Student: An arginine juts from one of the target's helices, right beside a stretch of greasy side chains. The protein is an SCP2 domain-containing protein from a Candidatus Lokiarchaeota archaeon.

Target sequence: MKEAQKNTVLSLFTRSLEAIVERKRKNPNFMKKIKKLNVKLNIGLEIDKDEYIWFHFILNNGKVETDKGRLEENFDLVIMAVPEDLMFFTNGENSLFHMLFKKNKFGKRKLQIKKGSTGRNLKKLIKIPAILSLDNGKK

Starting 66-residue minibinder: DEFKKLMKELAKILRDIKPSSEEDKKIIEKLIDKIDEYINNGNYNDPKFLFYFFKAVIFLVKIIKQ

The predicted pose of the binder on its target:
């Protein structure tokens, strides 16, 4: 995949995630969760077996920032998923349990989570569903 | 809301694709038709628009890989 095409896909994906969060801001329960949540994520989209395109997602006191590329330092977690699986998670079709225990089309877990450069952010793993999923706790 | 801007951009990208198969051509045409419905009607309260938006973005990932 050429770099310009990768940038186009990343732009559409990151802007859609920002738009999803902005829609979720109308829910006061969601706003209570994100106003006090501080997390910096590197997100890898697996577009072919072992081939990734990267963006980062920053939540800082209710403010959301996304852009292409990886943060080189001061990031809490690395999340990797096939784009379709991540989408079904963010739109509420796949539960967190499904994402953690079922395999993607390349034989890896649908949601792979690794420590970030800060080294201490496993607690934030539990909060990721509230950030990335459209369904804020009815299940 | 940014969704109308995103849908317009996505439709423009889909129109510029030269499909490599008749099956892909039919998928592109169907996706463009659905996306144009949301652009023209402004119905972003219907959650199905997100389904078609993401389906088109995933299709772009597939096509661009080829």
């Amino acid at each position: 995949m050429k770099e310009a095409q990768k940038n186009t896909v990343l732009s559409l994906f990151t802007r859609s995630l920002e738009a999803i969060v902005e829609r979720k801001r109308k829910n006061p329960n969601f706003m209570k969760k994100i106003k006090k949540l501080n997390v910096k994520l590197n997100i890898g989209l697996e577009i072919d077996k072992d081939e990734y395109i990267w963006f980062h997602f920053i939540l800082n006191n209710g403010k959301v920032e996304t852009d292409k590329g990886r943060l080189e330092e001061n990031f809490d977690l690395v999340i990797m998923a096939v784009p379709e699986d991540l989408m079904f998670f963010t739109n509420g079709e796949n539960s967190l349990f499904h994402m953690l225990f079922k395999k993607n089309k390349f034989g890896k877990r649908k949601l792979q989570i690794k420590k970030g450069s800060t080294g201490r952010n496993l607690k934030k793993l539990i909060k990721i569903p509230a950030i990335l999923s459209l369904d804020n706790g009815k299940k | 809301d940014e969704f109308k801007k995103l849908m317009k951009e996505l439709a423009k990208i889909l129109r510029d694709i030269k499909p490599s198969s008749e099956e892909d051509k039919k998928i592109i045409e169907k996706l463009i038709d659905k996306i144009d419905e949301y652009i023209n009607n402004g119905n972003y309260n219907d959650p199905k628009f997100l389904f078609y938006f993401f389906k088109a973005v995933i299709f772009l990932v597939k096509i661009i890989k080829q």

How do they meet?

Tutor: That arginine, Arg15, forms a salt bridge with the binder's first helix, while the binder's third helix lies along the greasy stretch. Every structure and binding effect here, however plausible, is computed rather than measured.

Student: The first step is E2R+F3N+L10F+F53L. The binder's Glu2 and Leu10 graze the target's Ala19 and Leu12; Phe3 rests on its Ala19, Ile20 and Arg23, and Phe53 on its Ser16. Better binder, worse or equivalent?

Tutor: Worse, by prediction, with no reliable pose to inspect. Losing two aromatic rings may cost packing, but the four mutations can't be separated.

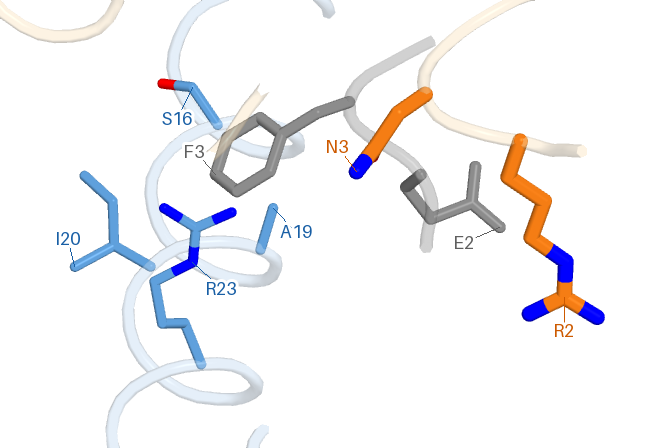
F3N and E2R, overlaid on the earlier pose near the target's Ala19, Ile20 and Arg23, with old side chains gray, new ones orange and target residues blue. Throughout, dashed lines are the polar contacts of just the one model drawn; the description keeps to bonds found in a majority of the models.

Student: Glu9 makes the bridge to the target's Arg15, and Phe49 leans on its Arg23. Does E9Q+F49Y reduce affinity?

Tutor: Yes, predicted affinity falls, and the pose is uncertain. Glutamine lacks the charge for a salt bridge, which may matter, though tyrosine's hydroxyl could also contribute.

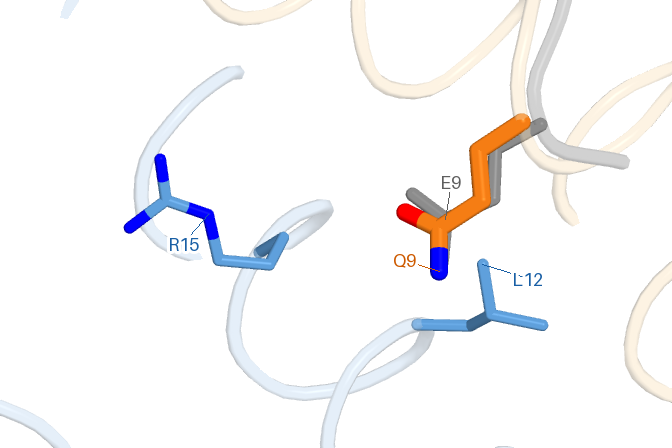
E9Q beside the target's Leu12 and Arg15.

Student: Lys65 pairs with the target's Asp48, far from Phe3's patch around Ile20. True or false: F3A+K65N changes binding very little.

Tutor: False; modelled binding deteriorates sharply, leaving no trustworthy pose. A ring and a charge disappear together, so either could be responsible.

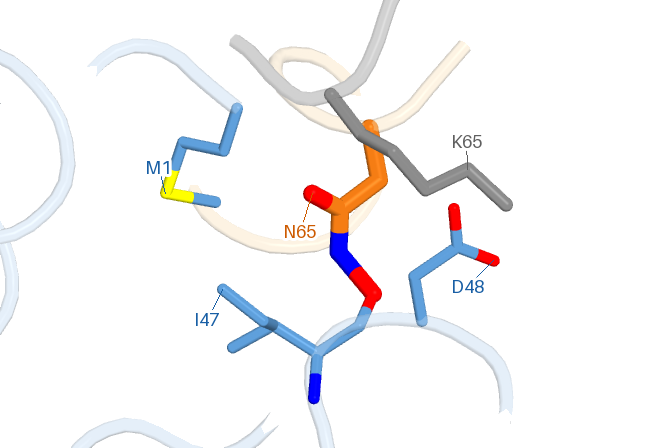
K65N near the target's Met1, Ile47 and Asp48.

Student: Phe54 covers the target's Ser16, Ile20 and Met87, and Val61 meets its Val9 and Ile47. Does F54Q+V61Y make the association less stable?

Tutor: Yes, it is predicted to be less stable. Without a dependable pose, I can only suggest that glutamine is too polar for that patch, or tyrosine too bulky.

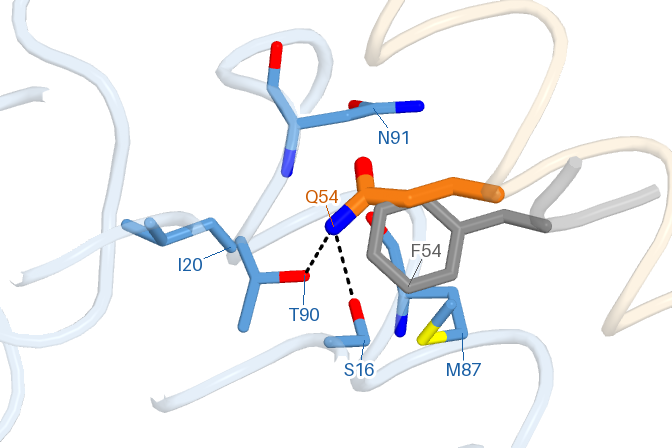
F54Q among the target's Ser16, Ile20 and Met87.

Student: Would E2M+L6Q hurt? Glu2 only brushes the target's Ala19, while Leu6 lies against its Arg15.

Tutor: Yes, it's predicted to hurt badly, and the binder's placement is unclear. Arginine has a hydrocarbon stem, which leucine may cover better than glutamine does.

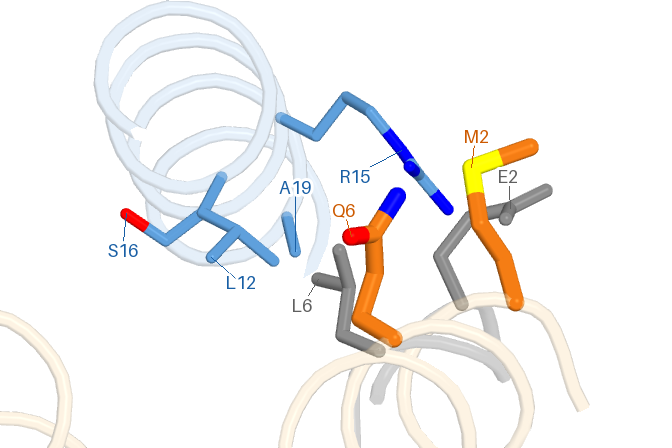
L6Q and E2M, overlaid on the earlier pose by the target's Arg15 and Ala19.

Student: Leu50 touches the target's Ile20 and Leu134, and Ile58 its Glu84 and Met87. Verdict on L50S+I58R?

Tutor: Detrimental, the prediction says, with no convincing pose. Arginine might seem a partner for Glu84, but both mutations put polar groups where hydrophobic packing was, which probably costs more.

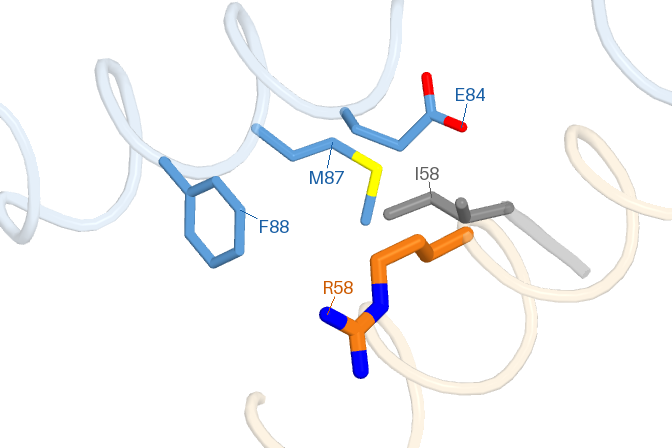
I58R near the target's Glu84 and Met87.

Student: F54L+V61L revisits Phe54, on the target's Ile20 and Met87, and Val61, on its Val9 and Ile47. Better, worse or equivalent?

Tutor: Predicted to be worse, again without a settled pose. Both replacements are hydrophobic, so shape or size seems to matter at one position at least.

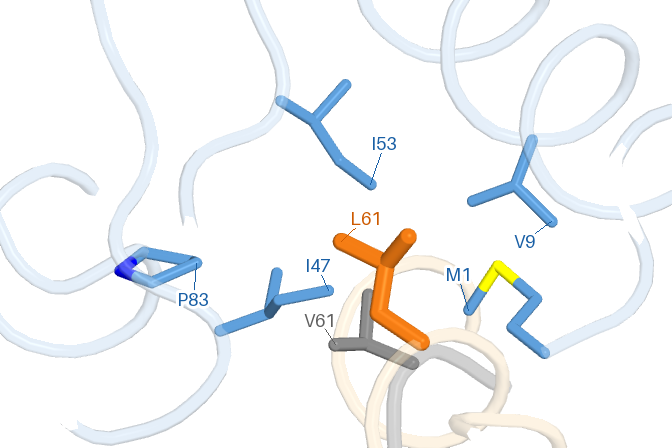
V61L near the target's Val9, Ile47 and Pro83.

Student: Does F3E+E9Y reduce affinity? It replaces the ring on the target's Ala19 and Ile20, and the acid paired with its Arg15.

Tutor: Yes, computed affinity drops steeply, and no pose is credible. A charge facing a greasy patch and a lost salt bridge are both plausible causes.

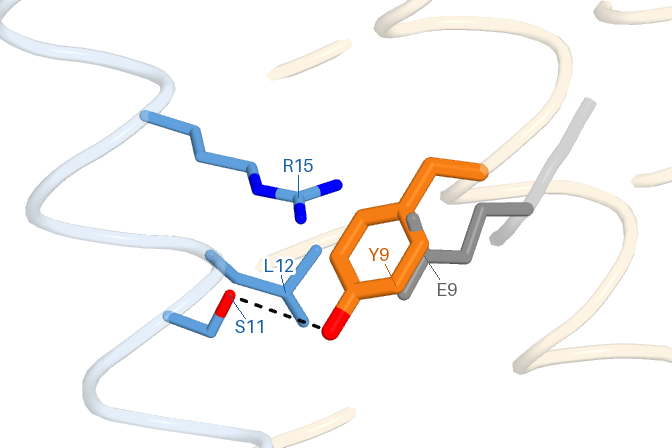
E9Y beside the target's Leu12 and Arg15.

Student: Asp1 has no lasting target contact, and Tyr44, in a loop, hydrogen-bonds through its backbone to the target's Arg23. True or false: D1K+Y44I changes little.

Tutor: False; predicted binding deteriorates greatly, and the pose is unresolved. The contacts don't explain this, since isoleucine offers the same backbone groups.

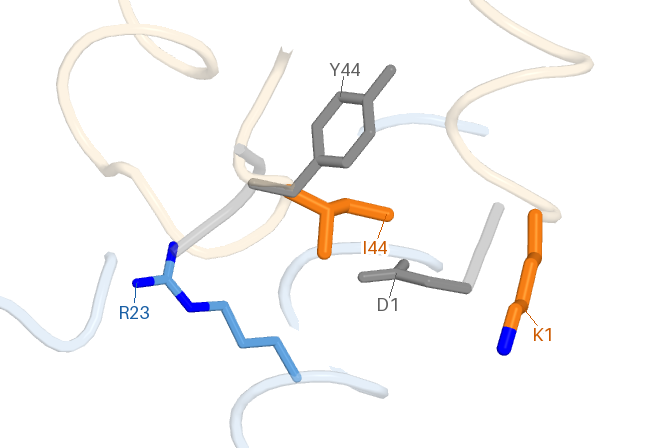
Y44I and D1K with the target's Arg23.

Student: Val61 sits on the target's Val9 and Ile47, and Ile64 on its Met1 and Gln5. Does V61I+I64F make the association less stable?

Tutor: No, it becomes far more stable in the prediction, and this is the new baseline. Both keep their partners, while Ile61 also reaches the target's Pro83 and Phe64 its Val9. Together they probably fill spare room. Isoleucine keeps valine's branching near the backbone, unlike leucine or tyrosine, though those came with Phe54 mutations.

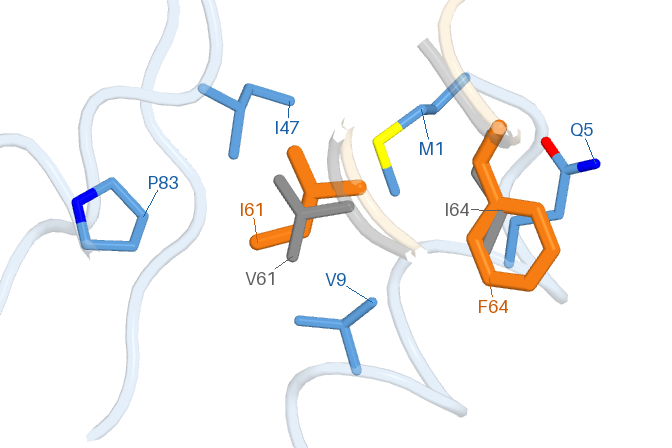
V61I and I64F against the target's Met1, Gln5, Val9, Ile47 and Pro83.

Student: In that baseline, Val57 contacts the target's Leu12 and Phe13, and Ile58 its Pro83, Glu84 and Met87. Would V57I+I58F hurt?

Tutor: No, it should help, and both mutations carry forward. Ile57 keeps the same neighbours, and Phe58 adds the target's Phe13. Larger hydrophobic side chains likely fit more snugly here, although the credit belongs to the pair.

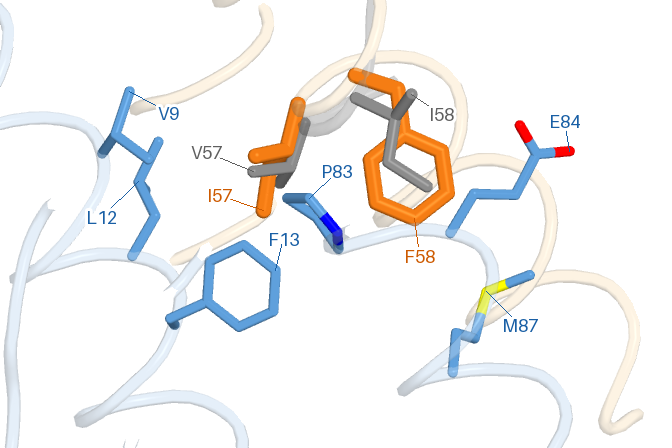
V57I and I58F by the target's Leu12, Phe13, Pro83, Glu84 and Met87.

Student: Verdict on Y44F+P47D+L50P+K65R? Tyr44's backbone bonds to the target's Arg23, Pro47 has no steady partner, and Leu50 covers its Ile20 and Leu134. Lys65 touches its Met1, bridges to Asp48 and hydrogen-bonds to Ile47's backbone.

Tutor: Detrimental, as modelled. Phe44 keeps the backbone bond and Asp47 gains a hydrogen bond to the target's Asn136, but Pro50 loses its contacts and may distort the helix. Arg65 retains the bridge, yet gives up Met1 and Ile47 and approaches the target's similarly charged Lys105.

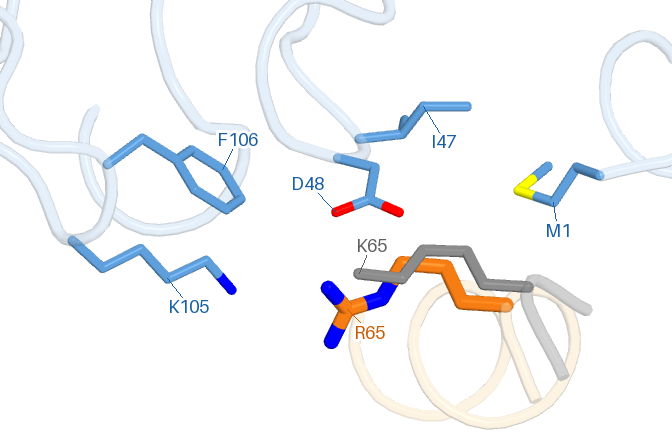
K65R near the target's Ile47, Asp48 and Lys105.

Student: Evaluate E2L+Y52F+A56V+K65N. Glu2 now bridges to the target's Arg15 and touches its Ala19, Tyr52 and Ala56 have no regular target contact, and Lys65 still holds its Met1, Ile47 and Asp48.

Tutor: A better binder by prediction, so it becomes the baseline. Leu2 stays on Ala19, Asn65 keeps the Ile47 backbone bond and rests against Asp48, and Phe52 and Val56 remain off the interface. Elsewhere, the binder's Phe54 gains the target's Ile20 and Leu134. With salt bridges lost, the cause isn't obvious; perhaps the helices settle better.

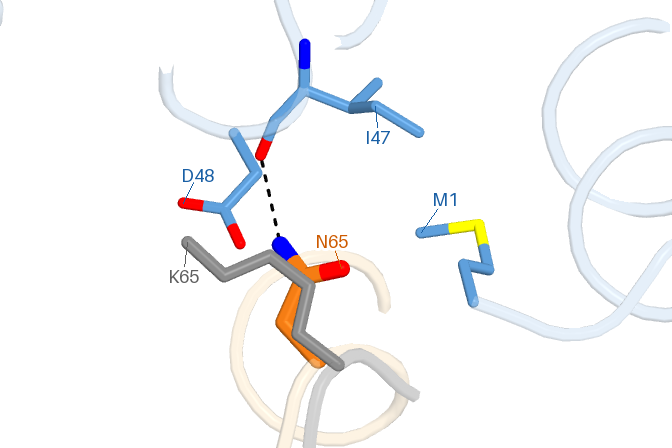
K65N beside the target's Met1, Ile47 and Asp48.

Student: Phe51 lies on the target's Asn91 and Leu134, and Phe53 on its Ser16. Does F51K+F53K reduce affinity?

Tutor: Yes, expected affinity goes down. Lys51 merely grazes the target's Glu93, and Lys53 hydrogen-bonds to Ser16, while Tyr44's bond to Arg23 disappears. A new polar contact apparently doesn't replace the rings' packing.

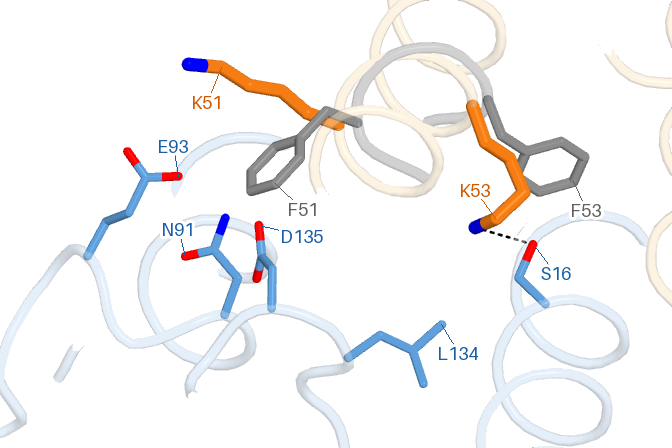
F51K and F53K near the target's Ser16, Asn91, Glu93 and Leu134.

Student: Phe3 covers the target's Ala19 and Ile20, and Phe51 its Asn91 and Leu134. True or false: F3A+F51K changes binding very little.

Tutor: False; computed binding deteriorates. Ala3 loses touch with the target, although Lys51 keeps Leu134 and bridges to the target's Asp135. Every variant lacking Phe3 fares worse, which suggests that ring matters, but none changes it alone.

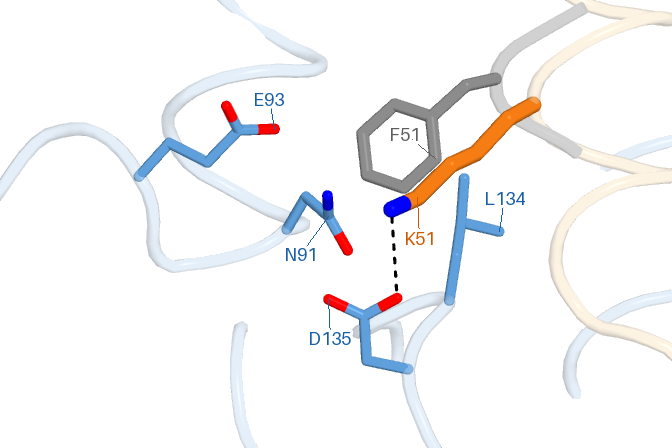
F51K by the target's Asn91, Leu134 and Asp135.

Student: Leu6 rests on the target's Arg15 and Ser16, and Glu9 bridges to that arginine. Does L6V+E9D make the association less stable?

Tutor: No, predicted stability is about the same, and the baseline stays. Val6 still touches Arg15, though not Ser16, and Asp9 keeps the bridge. Shorter side chains seem tolerable here when their chemistry is preserved.

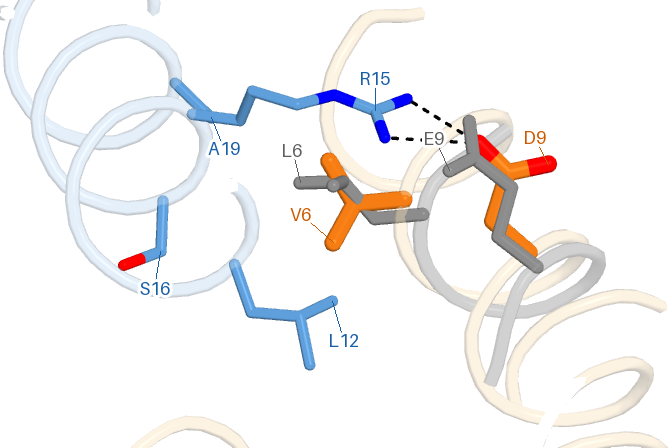
L6V and E9D beside the target's Arg15 and Ser16.

Student: Leu10 meets the target's Leu12, and Ile13 skims its Thr8 and Leu12. Would L10Q+I13V hurt?

Tutor: Yes, it's predicted to hurt. Gln10 still reaches Leu12 and Val13 touches Thr8, so the contacts explain little. A polar amide may simply be a poorer neighbour for leucine.

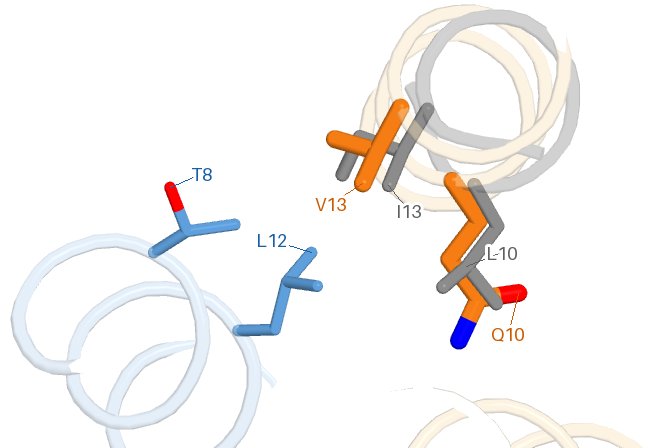
L10Q and I13V near the target's Thr8 and Leu12.

Student: Which design comes out best overall?

Tutor: The one from step 13, carrying E2L+Y52F+A56V+V57I+I58F+V61I+I64F+K65N. It is predicted to bind far better than the start, with a confidently modelled interface.

Final sequence: DLFKKLMKELAKILRDIKPSSEEDKKIIEKLIDKIDEYINNGNYNDPKFLFFFFKVIFFLIKIFNQ

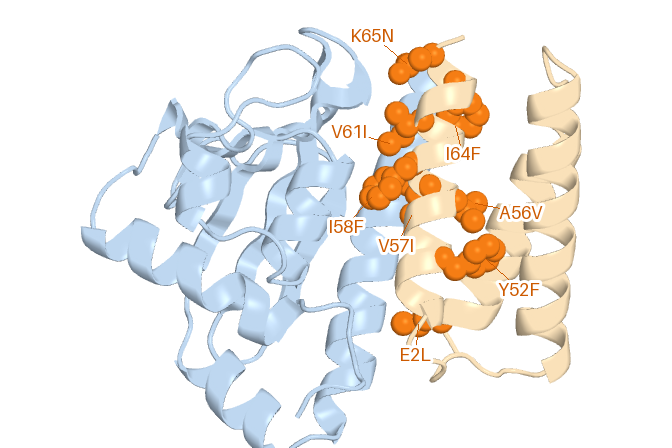
The whole final complex, with the target pale blue, the binder pale orange and side chains that differ from the start as orange spheres.

Student: So what does this target want from a binder?

Tutor: The predictions favor a well-filled hydrophobic face on the third helix. The largest gain pairs Ile61, on the target's Val9, Ile47 and Pro83, with Phe64, on its Met1, Gln5 and Val9. Ile57 covers the target's Leu12 and Phe13, and Phe58 its Pro83, Glu84 and Met87. Further along, they favor leucine at binder position 50 and aromatic rings at 3, 51, 53 and 54, around the target's Ser16, Ile20 and Leu134.

Around the target's Arg15, they favor an acid of either length at position 9 and a hydrophobic side chain at 6. The binder's Tyr44 is worth keeping near the target's Arg23, and asparagine can serve at 65 without a salt bridge.

They disfavor polar or tiny replacements on the hydrophobic face, even ones that add a hydrogen bond or salt bridge, as well as proline at 50 and possibly a positive charge close to the target's Lys105. Since every step combines mutations, each single-position preference remains an inference.